Recognition of a Lactobacillus bacteriocin immunity protein by a nanobody

The target was a bacteriocin immunity protein from Lactobacillus: METSSSEKLRQDIFNYLLRNENRDFEKDYQAIINTILIAVNAEDLYSMTNREVHYARLVFNKIMETRALVDGGKDE

The starting binder was a nanobody (VHH) of 120 residues: QVQLQESGGGLVQPGGSLRLSCAASGSTSSIGLMGWYRQTPGNQRELVATISSKGYIKYADSLKGRFTISRENAENTVYLQMNSLKPEDTAIYYCKYIQLGGDYDILSYWGQGTQVTVSS

Here is the predicted structure of the unmutated complex.
Amino acid sequence: METSSSEKLRQDIFNYLLRNENRDFEKDYQAIINTILIAVNAEDLYSMTNREVHYARLVFNKIMETRALVDGGKDE
Amino acid sequence: QVQLQESGGGLVQPGGSLRLSCAASGSTSSIGLMGWYRQTPGNQRELVATISSKGYIKYADSLKGRFTISRENAENTVYLQMNSLKPEDTAIYYCKYIQLGGDYDILSYWGQGTQVTVSS
Repeated sequence: METSSSEKLRQDIFNYLLRNENRDFEKDYQAIINTILIAVNAEDLYSMTNREVHYARLVFNKIMETRALVDGGKDE
Repeated sequence: QVQLQESGGGLVQPGGSLRLSCAASGSTSSIGLMGWYRQTPGNQRELVATISSKGYIKYADSLKGRFTISRENAENTVYLQMNSLKPEDTAIYYCKYIQLGGDYDILSYWGQGTQVTVSS
């Protein structure tokens, strides 16, 4: 069965949080989802067009990149 | 739709050890997060440890070094090895399971809790 592009994005966000530091898994997941929806001006993930999902993925990529830069700048 | 079965709690002397286990059954996912929280009277549940299906582990800062979490993915079972137990570890320990739901929701499930009592 095909996985829609929005479903794939949701799974990628979930998997990202499984692999990475988070303060509260559920709250961080919902915060990322809400940030994406605000950024693409969409009501929810499952009503997004393919174009909106494309931009949603770019936002998610930037979140991941920024978190990696922040973590790389911390004391080790 | 997911059932959590906890075991392994009990009474132990300071310095002793206990191993908690929690098995998830029912409509589980191959992608999920399992872990342990604990609660003392009058306080919120606090994180003890979590482990992802891929083996990524997080511990509460205050507990590092004494507790070890592990996971058997084939059985959706998580273990918490608690060593060098102290009276302040006395609490109800809850298993938690988190997975993706349909409709882009996250589904969270809690066990009923198992009492751990550390006293001389």

The site was largely helical. Target residues Phe14, Leu18, Phe25 and Tyr29 offered a nonpolar surface, accompanied by charged Arg10, Arg19 and Glu26. All three binding loops of the nanobody took part: CDR1 through positions 31 and 33, CDR2 through 52, 56 and 58, and CDR3 through residues from 96 to 108. Numbering is sequential along each chain and follows no antibody scheme. All structures were computer models, and every outcome was predicted from them without measurement.

Trial 1. The binder's Tyr104 was changed to Arg and Ile106 to Leu. The tyrosine had lain against target Ser6, Glu7, Arg10, Leu45 and Tyr46, and the isoleucine against Phe14, Phe25, Glu26 and Tyr29. The design ranked higher than the start and became the running best. Leu106 kept the same partners, while Arg104 lay along target Ile33 and Leu37 and made a backbone hydrogen bond with Gln30. Arginine's long aliphatic stem may have suited that surface, although neither mutation was tested alone.

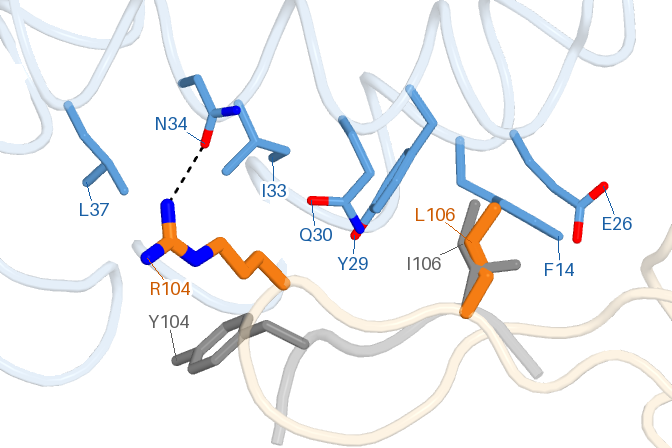
Tyr104 to Arg and Ile106 to Leu, with old side chains gray, new ones orange and target residues, including Phe14, Gln30, Ile33 and Leu37, blue. Here and below, any dashes link polar atoms that lie close in one sampled model; a bond that most other predictions lack is treated as absent in the text.

Trial 2. In CDR1, Ile31, which now had no stable contact with the target, was changed to Leu. The modelled interface deteriorated, and the mutation was dropped. Leu31 did reach target Phe14, so the contacts did not explain the decline.

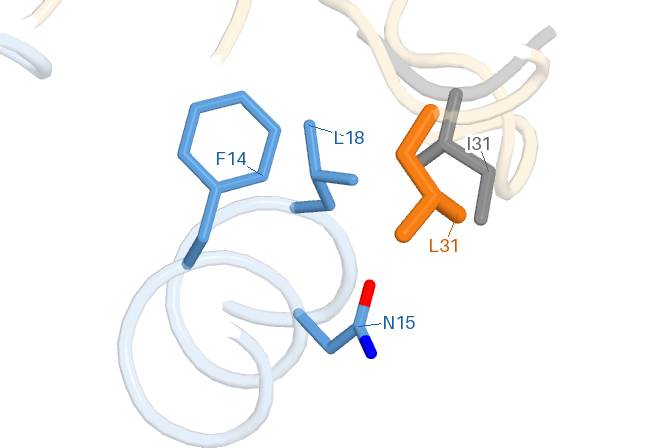
Ile31 to Leu, with target Phe14, Asn15 and Leu18.

Trial 3. CDR3 received Ile98 to Val and Gly101 to Asn. Ile98 had rested on target Phe25 and Glu26, and the glycine backbone had hydrogen-bonded to Arg10. This variant ranked lower and was set aside. It could not be placed reliably on the target, so a shorter side chain and lost glycine flexibility remained only possible causes.

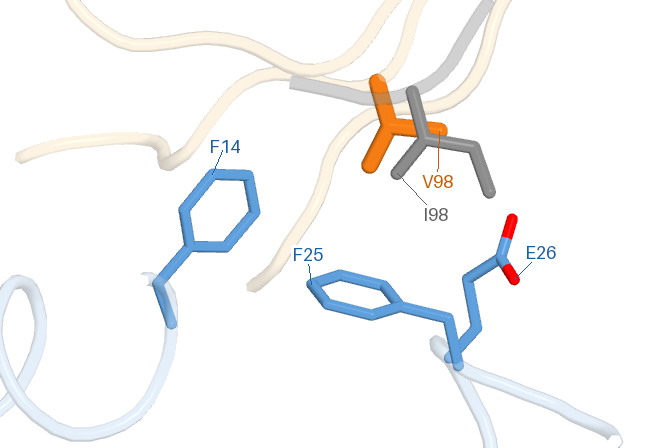
Ile98 to Val, with target Phe14, Phe25 and Glu26.

Trial 4. The binder mutations were Leu33 to Gly, Asp103 to Asn and Ser108 to Gly. On the target, Leu33 had touched Phe25, Asp103 had engaged Arg10, Leu45 and Tyr46, and Ser108 had hydrogen-bonded to Glu26. The design ranked far lower than the running best. No dependable pose emerged, but the glycines removed a nonpolar side chain and a hydroxyl, either of which could have mattered.

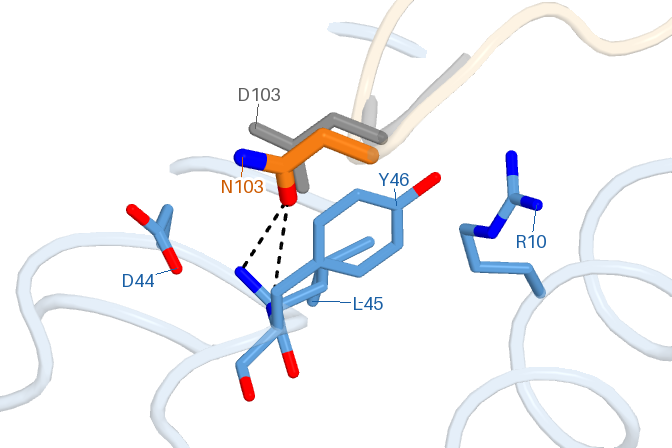
Asp103 to Asn, with target Arg10, Asp44, Leu45 and Tyr46.

Trial 5. The binder's Ile31 was changed to Leu, Gly32 to Asn and Gly102 to Pro. Ile31 had lacked a steady partner, Gly32 had grazed target Phe14 and Leu18, and Gly102 had grazed Arg10. The modelled interface improved, and all three mutations were carried forward. Leu31 settled against target Phe14 and Leu18, while Asn32 and Pro102 stayed peripheral. Since Leu31 alone had ranked lower, replacing one or both flexible glycines may have favorably shaped the loops.

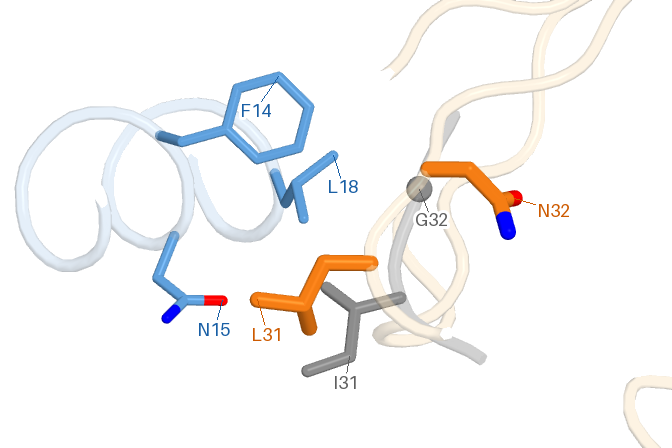
Ile31 to Leu and Gly32 to Asn, with target Phe14, Asn15 and Leu18.

Trial 6. Asn32 to Ile, Leu33 to Phe and Asp103 to Ala were combined in the binder. Asn32 had skimmed target Phe14 and Leu18, and Leu33 had touched Phe25. Asp103 had hydrogen-bonded to target Arg10 and the backbone of Leu45 and Tyr46, despite the like charge of nearby Asp44. The variant ranked far lower and was discarded. Ile32 and Phe33 both gained packing on target Phe14, but Leu31 lost it, and Ala103 kept only its backbone bond to Arg10. The added nonpolar contact apparently could not offset the losses.

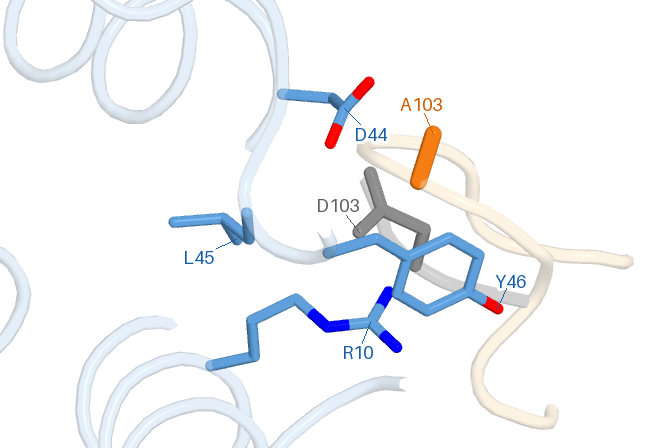
Asp103 to Ala, with target Arg10, Asp44, Leu45 and Tyr46.

Trial 7. The binder's Leu33, against target Phe25, was changed to Met, and Ser53, at the fringe of target Leu18, to Val. The modelled interface deteriorated sharply, and neither was kept. Met33 still met Phe25, Val53 had no steady partner, and binder Asp103 lost its bonds to the target backbone at Leu45 and Tyr46. The cost may therefore have arisen indirectly, in CDR3.

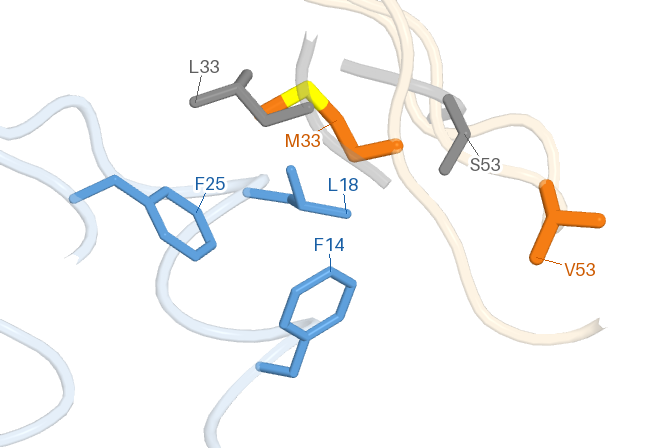
Leu33 to Met and Ser53 to Val, with target Phe14, Leu18 and Phe25.

Trial 8. CDR3 received Ile98 to Glu, Gln99 to Glu and Pro102 to Gly. Ile98 had lain on target Phe25 and Glu26, while the others had only brushed Phe14 and Arg10, respectively. The result ranked lower than the running best. Glu98 lost Phe25 and sat beside the target's Glu26, making charge repulsion a likely contributor. The other two positions remained marginal.

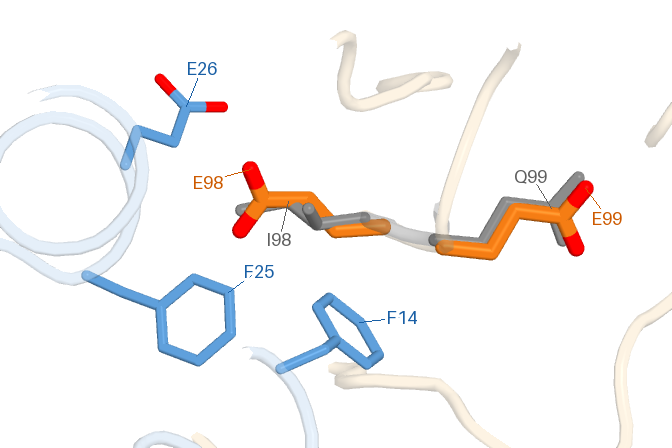
Ile98 to Glu and Gln99 to Glu, with target Phe14, Phe25 and Glu26.

Trial 9. The binder's Leu31, in contact with target Phe14 and Leu18, was changed back to Ile. The reversion ranked lower, so leucine stayed. Ile31 touched target Gln11 and Phe14 but not Leu18. Together with trial 2, this suggested that the preferred isomer depended on the loop context, with leucine favored once Asn32 and Pro102 were present.

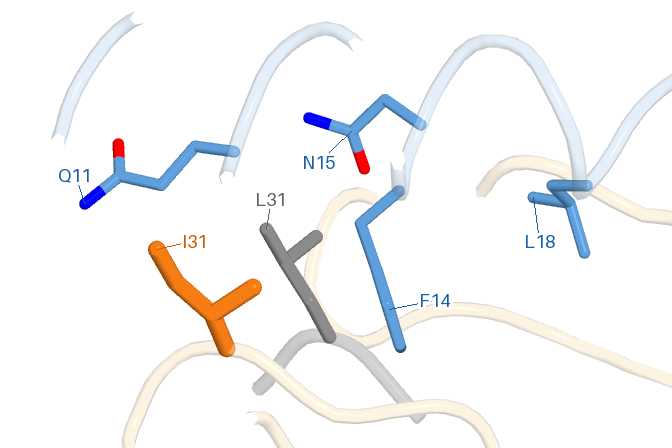
Leu31 to Ile, with target Gln11, Phe14, Asn15 and Leu18.

Trial 10. The mutations were Asp103 to Glu, Asp105 to Gly and Leu106 to Pro, all in CDR3. Asp103 had bonded to target Arg10, Leu45 and Tyr46, Asp105 had made only glancing contacts, and Leu106 had covered Phe14, Phe25, Glu26 and Tyr29. A large deterioration of the modelled interface followed, and the running best stood. Glu103 retained only the Arg10 bond, and Pro106 lost both phenylalanines. Glutamate was perhaps too long for aspartate's place, and proline too compact for leucine's.

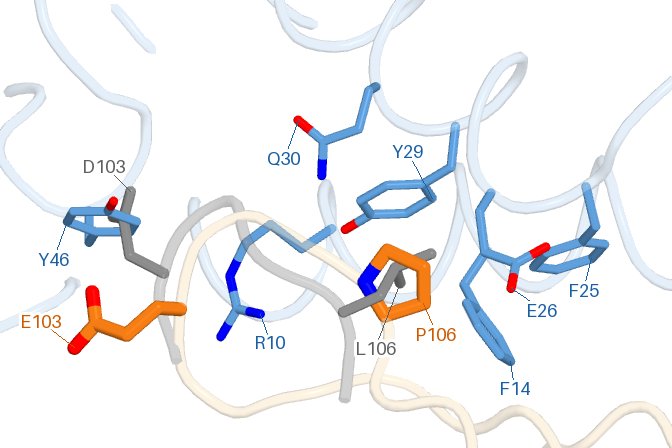
Asp103 to Glu and Leu106 to Pro, with target Arg10, Phe14, Phe25, Tyr29 and Tyr46.

Trial 11. The binder's Tyr56 was changed to Phe, Gln99 to Asn and Leu100 to Phe. Tyr56 had lain along target Arg19, Asn20 and Glu21, Gln99 had brushed Phe14, and Leu100 had sat among Arg10, Gln11, Phe14 and Tyr29. The design ranked far lower and was not kept. Phe56 retained only Arg19, Phe100 exchanged Tyr29 for Glu7, and binder residues 103 and 104 lost packing against target Leu45. The bulkier ring at 100 may have unsettled CDR3.

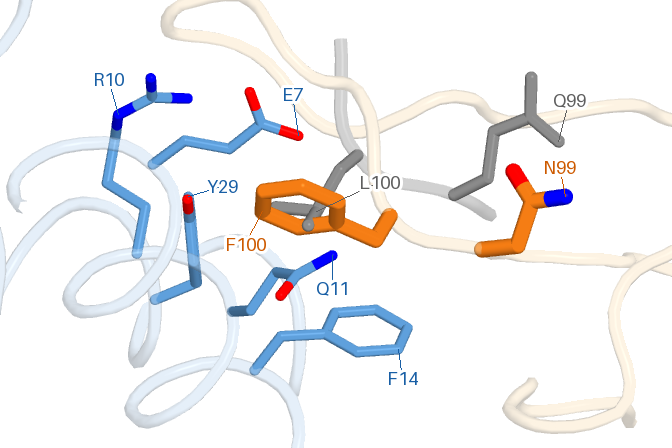
Leu100 to Phe and Gln99 to Asn, with target Glu7, Arg10, Gln11, Phe14 and Tyr29.

Trial 12. This trial combined Lys54 to Leu, Leu100 to Arg and Leu106 to Gly. Binder Lys54 had touched target Leu18 and the like-charged Arg19, and both binder leucines had contacted Phe14 and Tyr29, among others. The variant ranked far lower than the running best, and its pose was too uncertain to interpret. Removing both leucines from the aromatic surface plausibly outweighed any relief of repulsion at 54.

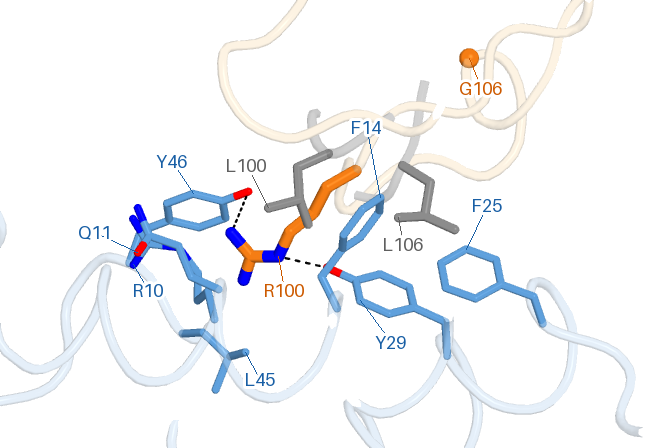
Leu100 to Arg and Leu106 to Gly, with target Arg10, Phe14, Phe25 and Tyr29.

Trial 13. CDR3 received Lys96 to Glu, Asp103 to Glu and Arg104 to Leu. Lys96 had formed a salt bridge with target Glu26, and Asp103 had held the Leu45 and Tyr46 backbone. Arg104 had hydrogen-bonded to target Gln30, Asn34 and Glu43 while lying on Leu37 and Leu45. The modelled interface deteriorated greatly, and the mutations were dropped. Glu96 now faced Glu26 with a like charge, binder Ser108 lost its bond to that residue, Glu103 had no stable contact, and Leu104 moved to target Arg10 and Tyr29. Charge reversal probably compounded the loss of hydrogen bonds.

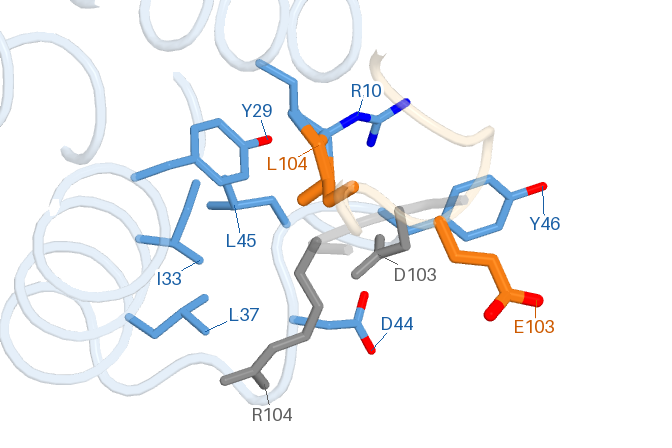
Arg104 to Leu and Asp103 to Glu, with target Arg10, Tyr29, Leu37, Leu45 and Tyr46.

Trial 14. The binder's Asp103 was changed to Glu, Arg104 to Phe and Leu106 to Pro. The first two had engaged target Arg10 and residues between Gln30 and Tyr46, and Leu106 the aromatic surface. This design ranked lower, leaving the running best unchanged. Glu103 kept only Arg10, Phe104 lay on target Glu7 and Arg10, and Pro106 lost Phe25 and Glu26. Binder Leu31 and Leu100 also lost packing, which suggested a poorer fit beyond the mutated positions.

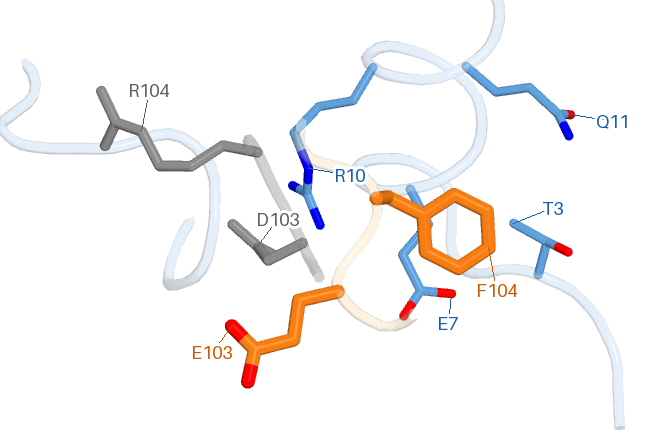
Arg104 to Phe and Asp103 to Glu, with the old binder overlaid on the new pose beside target Thr3, Glu7, Arg10 and Gln11.

Trial 15. Asp103 to Asn was paired with Arg104 to Trp. These binder residues had supplied hydrogen bonds to the target backbone, the aspartate at Leu45 and Tyr46 and the arginine at Glu43. The pair ranked lower and was set aside. Trp104 spread over target Ser6, Leu9, Arg10, Ile33, Leu45 and Tyr46, while Asn103 merely rested on Tyr46. Broad packing seemed an inadequate substitute for the lost polar contacts.

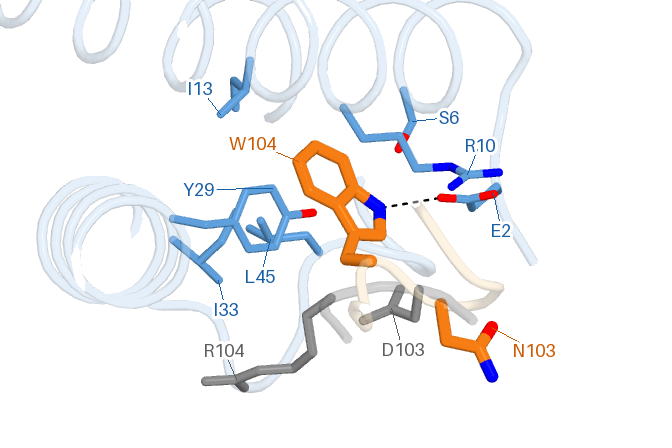
Arg104 to Trp and Asp103 to Asn, with target Ser6, Arg10, Tyr29, Ile33 and Leu45.

Trial 16. The binder mutations were Ser53 to Val, Asp103 to Lys and Leu106 to Lys. Ser53 had grazed target Leu18, Asp103 had lain against Asp44, Leu45 and Tyr46, and Leu106 had covered the aromatic surface. The design ranked far lower than the running best. The pose shifted, Val53 and Lys106 found no steady partners, and Lys103 made only a backbone bond to target Tyr46. A charge at 106 was probably ill suited to burial among aromatic rings.

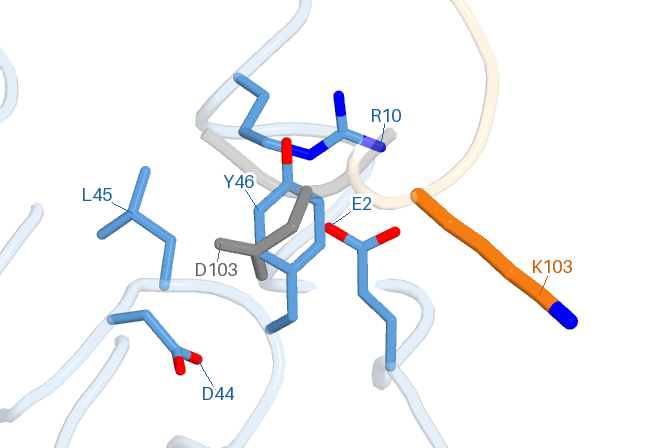
Asp103 to Lys, with target Arg10, Asp44, Leu45 and Tyr46.

Trial 17. In CDR2, Tyr56, which had lain along target Arg19, Asn20 and Glu21, was changed to Glu. The modelled interface improved, and the mutation was kept. Glu56 rested against target Leu18 and Arg19 and formed a salt bridge with the latter. The gain belonged to this single mutation and most likely reflected the complementary charge.

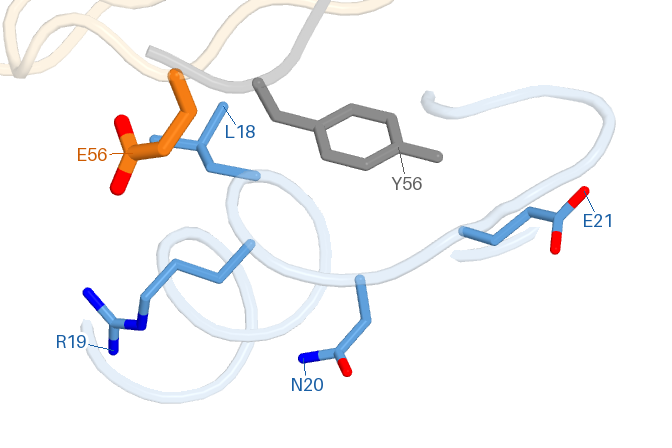
Tyr56 to Glu, with target Leu18, Arg19, Asn20 and Glu21.

The best design overall was that of trial 17: QVQLQESGGGLVQPGGSLRLSCAASGSTSSLNLMGWYRQTPGNQRELVATISSKGEIKYADSLKGRFTISRENAENTVYLQMNSLKPEDTAIYYCKYIQLGPDRDLLSYWGQGTQVTVSS

It carried Ile31 to Leu, Gly32 to Asn, Tyr56 to Glu, Gly102 to Pro, Tyr104 to Arg and Ile106 to Leu. It ranked far higher than the start, and its interface was predicted with moderate confidence.

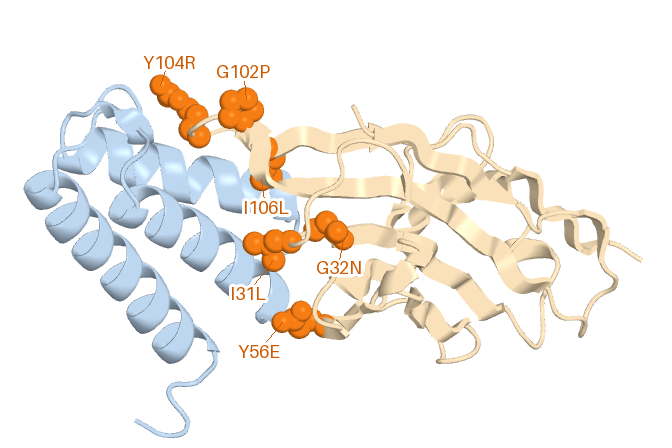
The final complex, with the target pale blue, the binder pale orange and side chains that differ from the start as orange spheres.

The predictions favored a binder that covered the target's Phe14, Leu18, Phe25 and Tyr29 with medium-sized aliphatic side chains: leucine at 31, 33, 100 and 106, and isoleucine at 98. Around this core they favored opposite charges, with binder Glu56 facing target Arg19 and Lys96 facing Glu26, which Ser108 also hydrogen-bonded. In CDR3, Gly101 bonded to target Arg10, while the short Asp103 and long Arg104 reached the target backbone between Glu43 and Tyr46.

The predictions disfavored designs with acids at binder positions 96 or 98, aromatic rings at 33 or 100, glycine, proline or lysine at 106, or any tested replacement of Asp103. Those mutations always came in combinations, so their individual costs remained uncertain. Only Glu56 and the context-dependent choice at 31 rested on single mutations.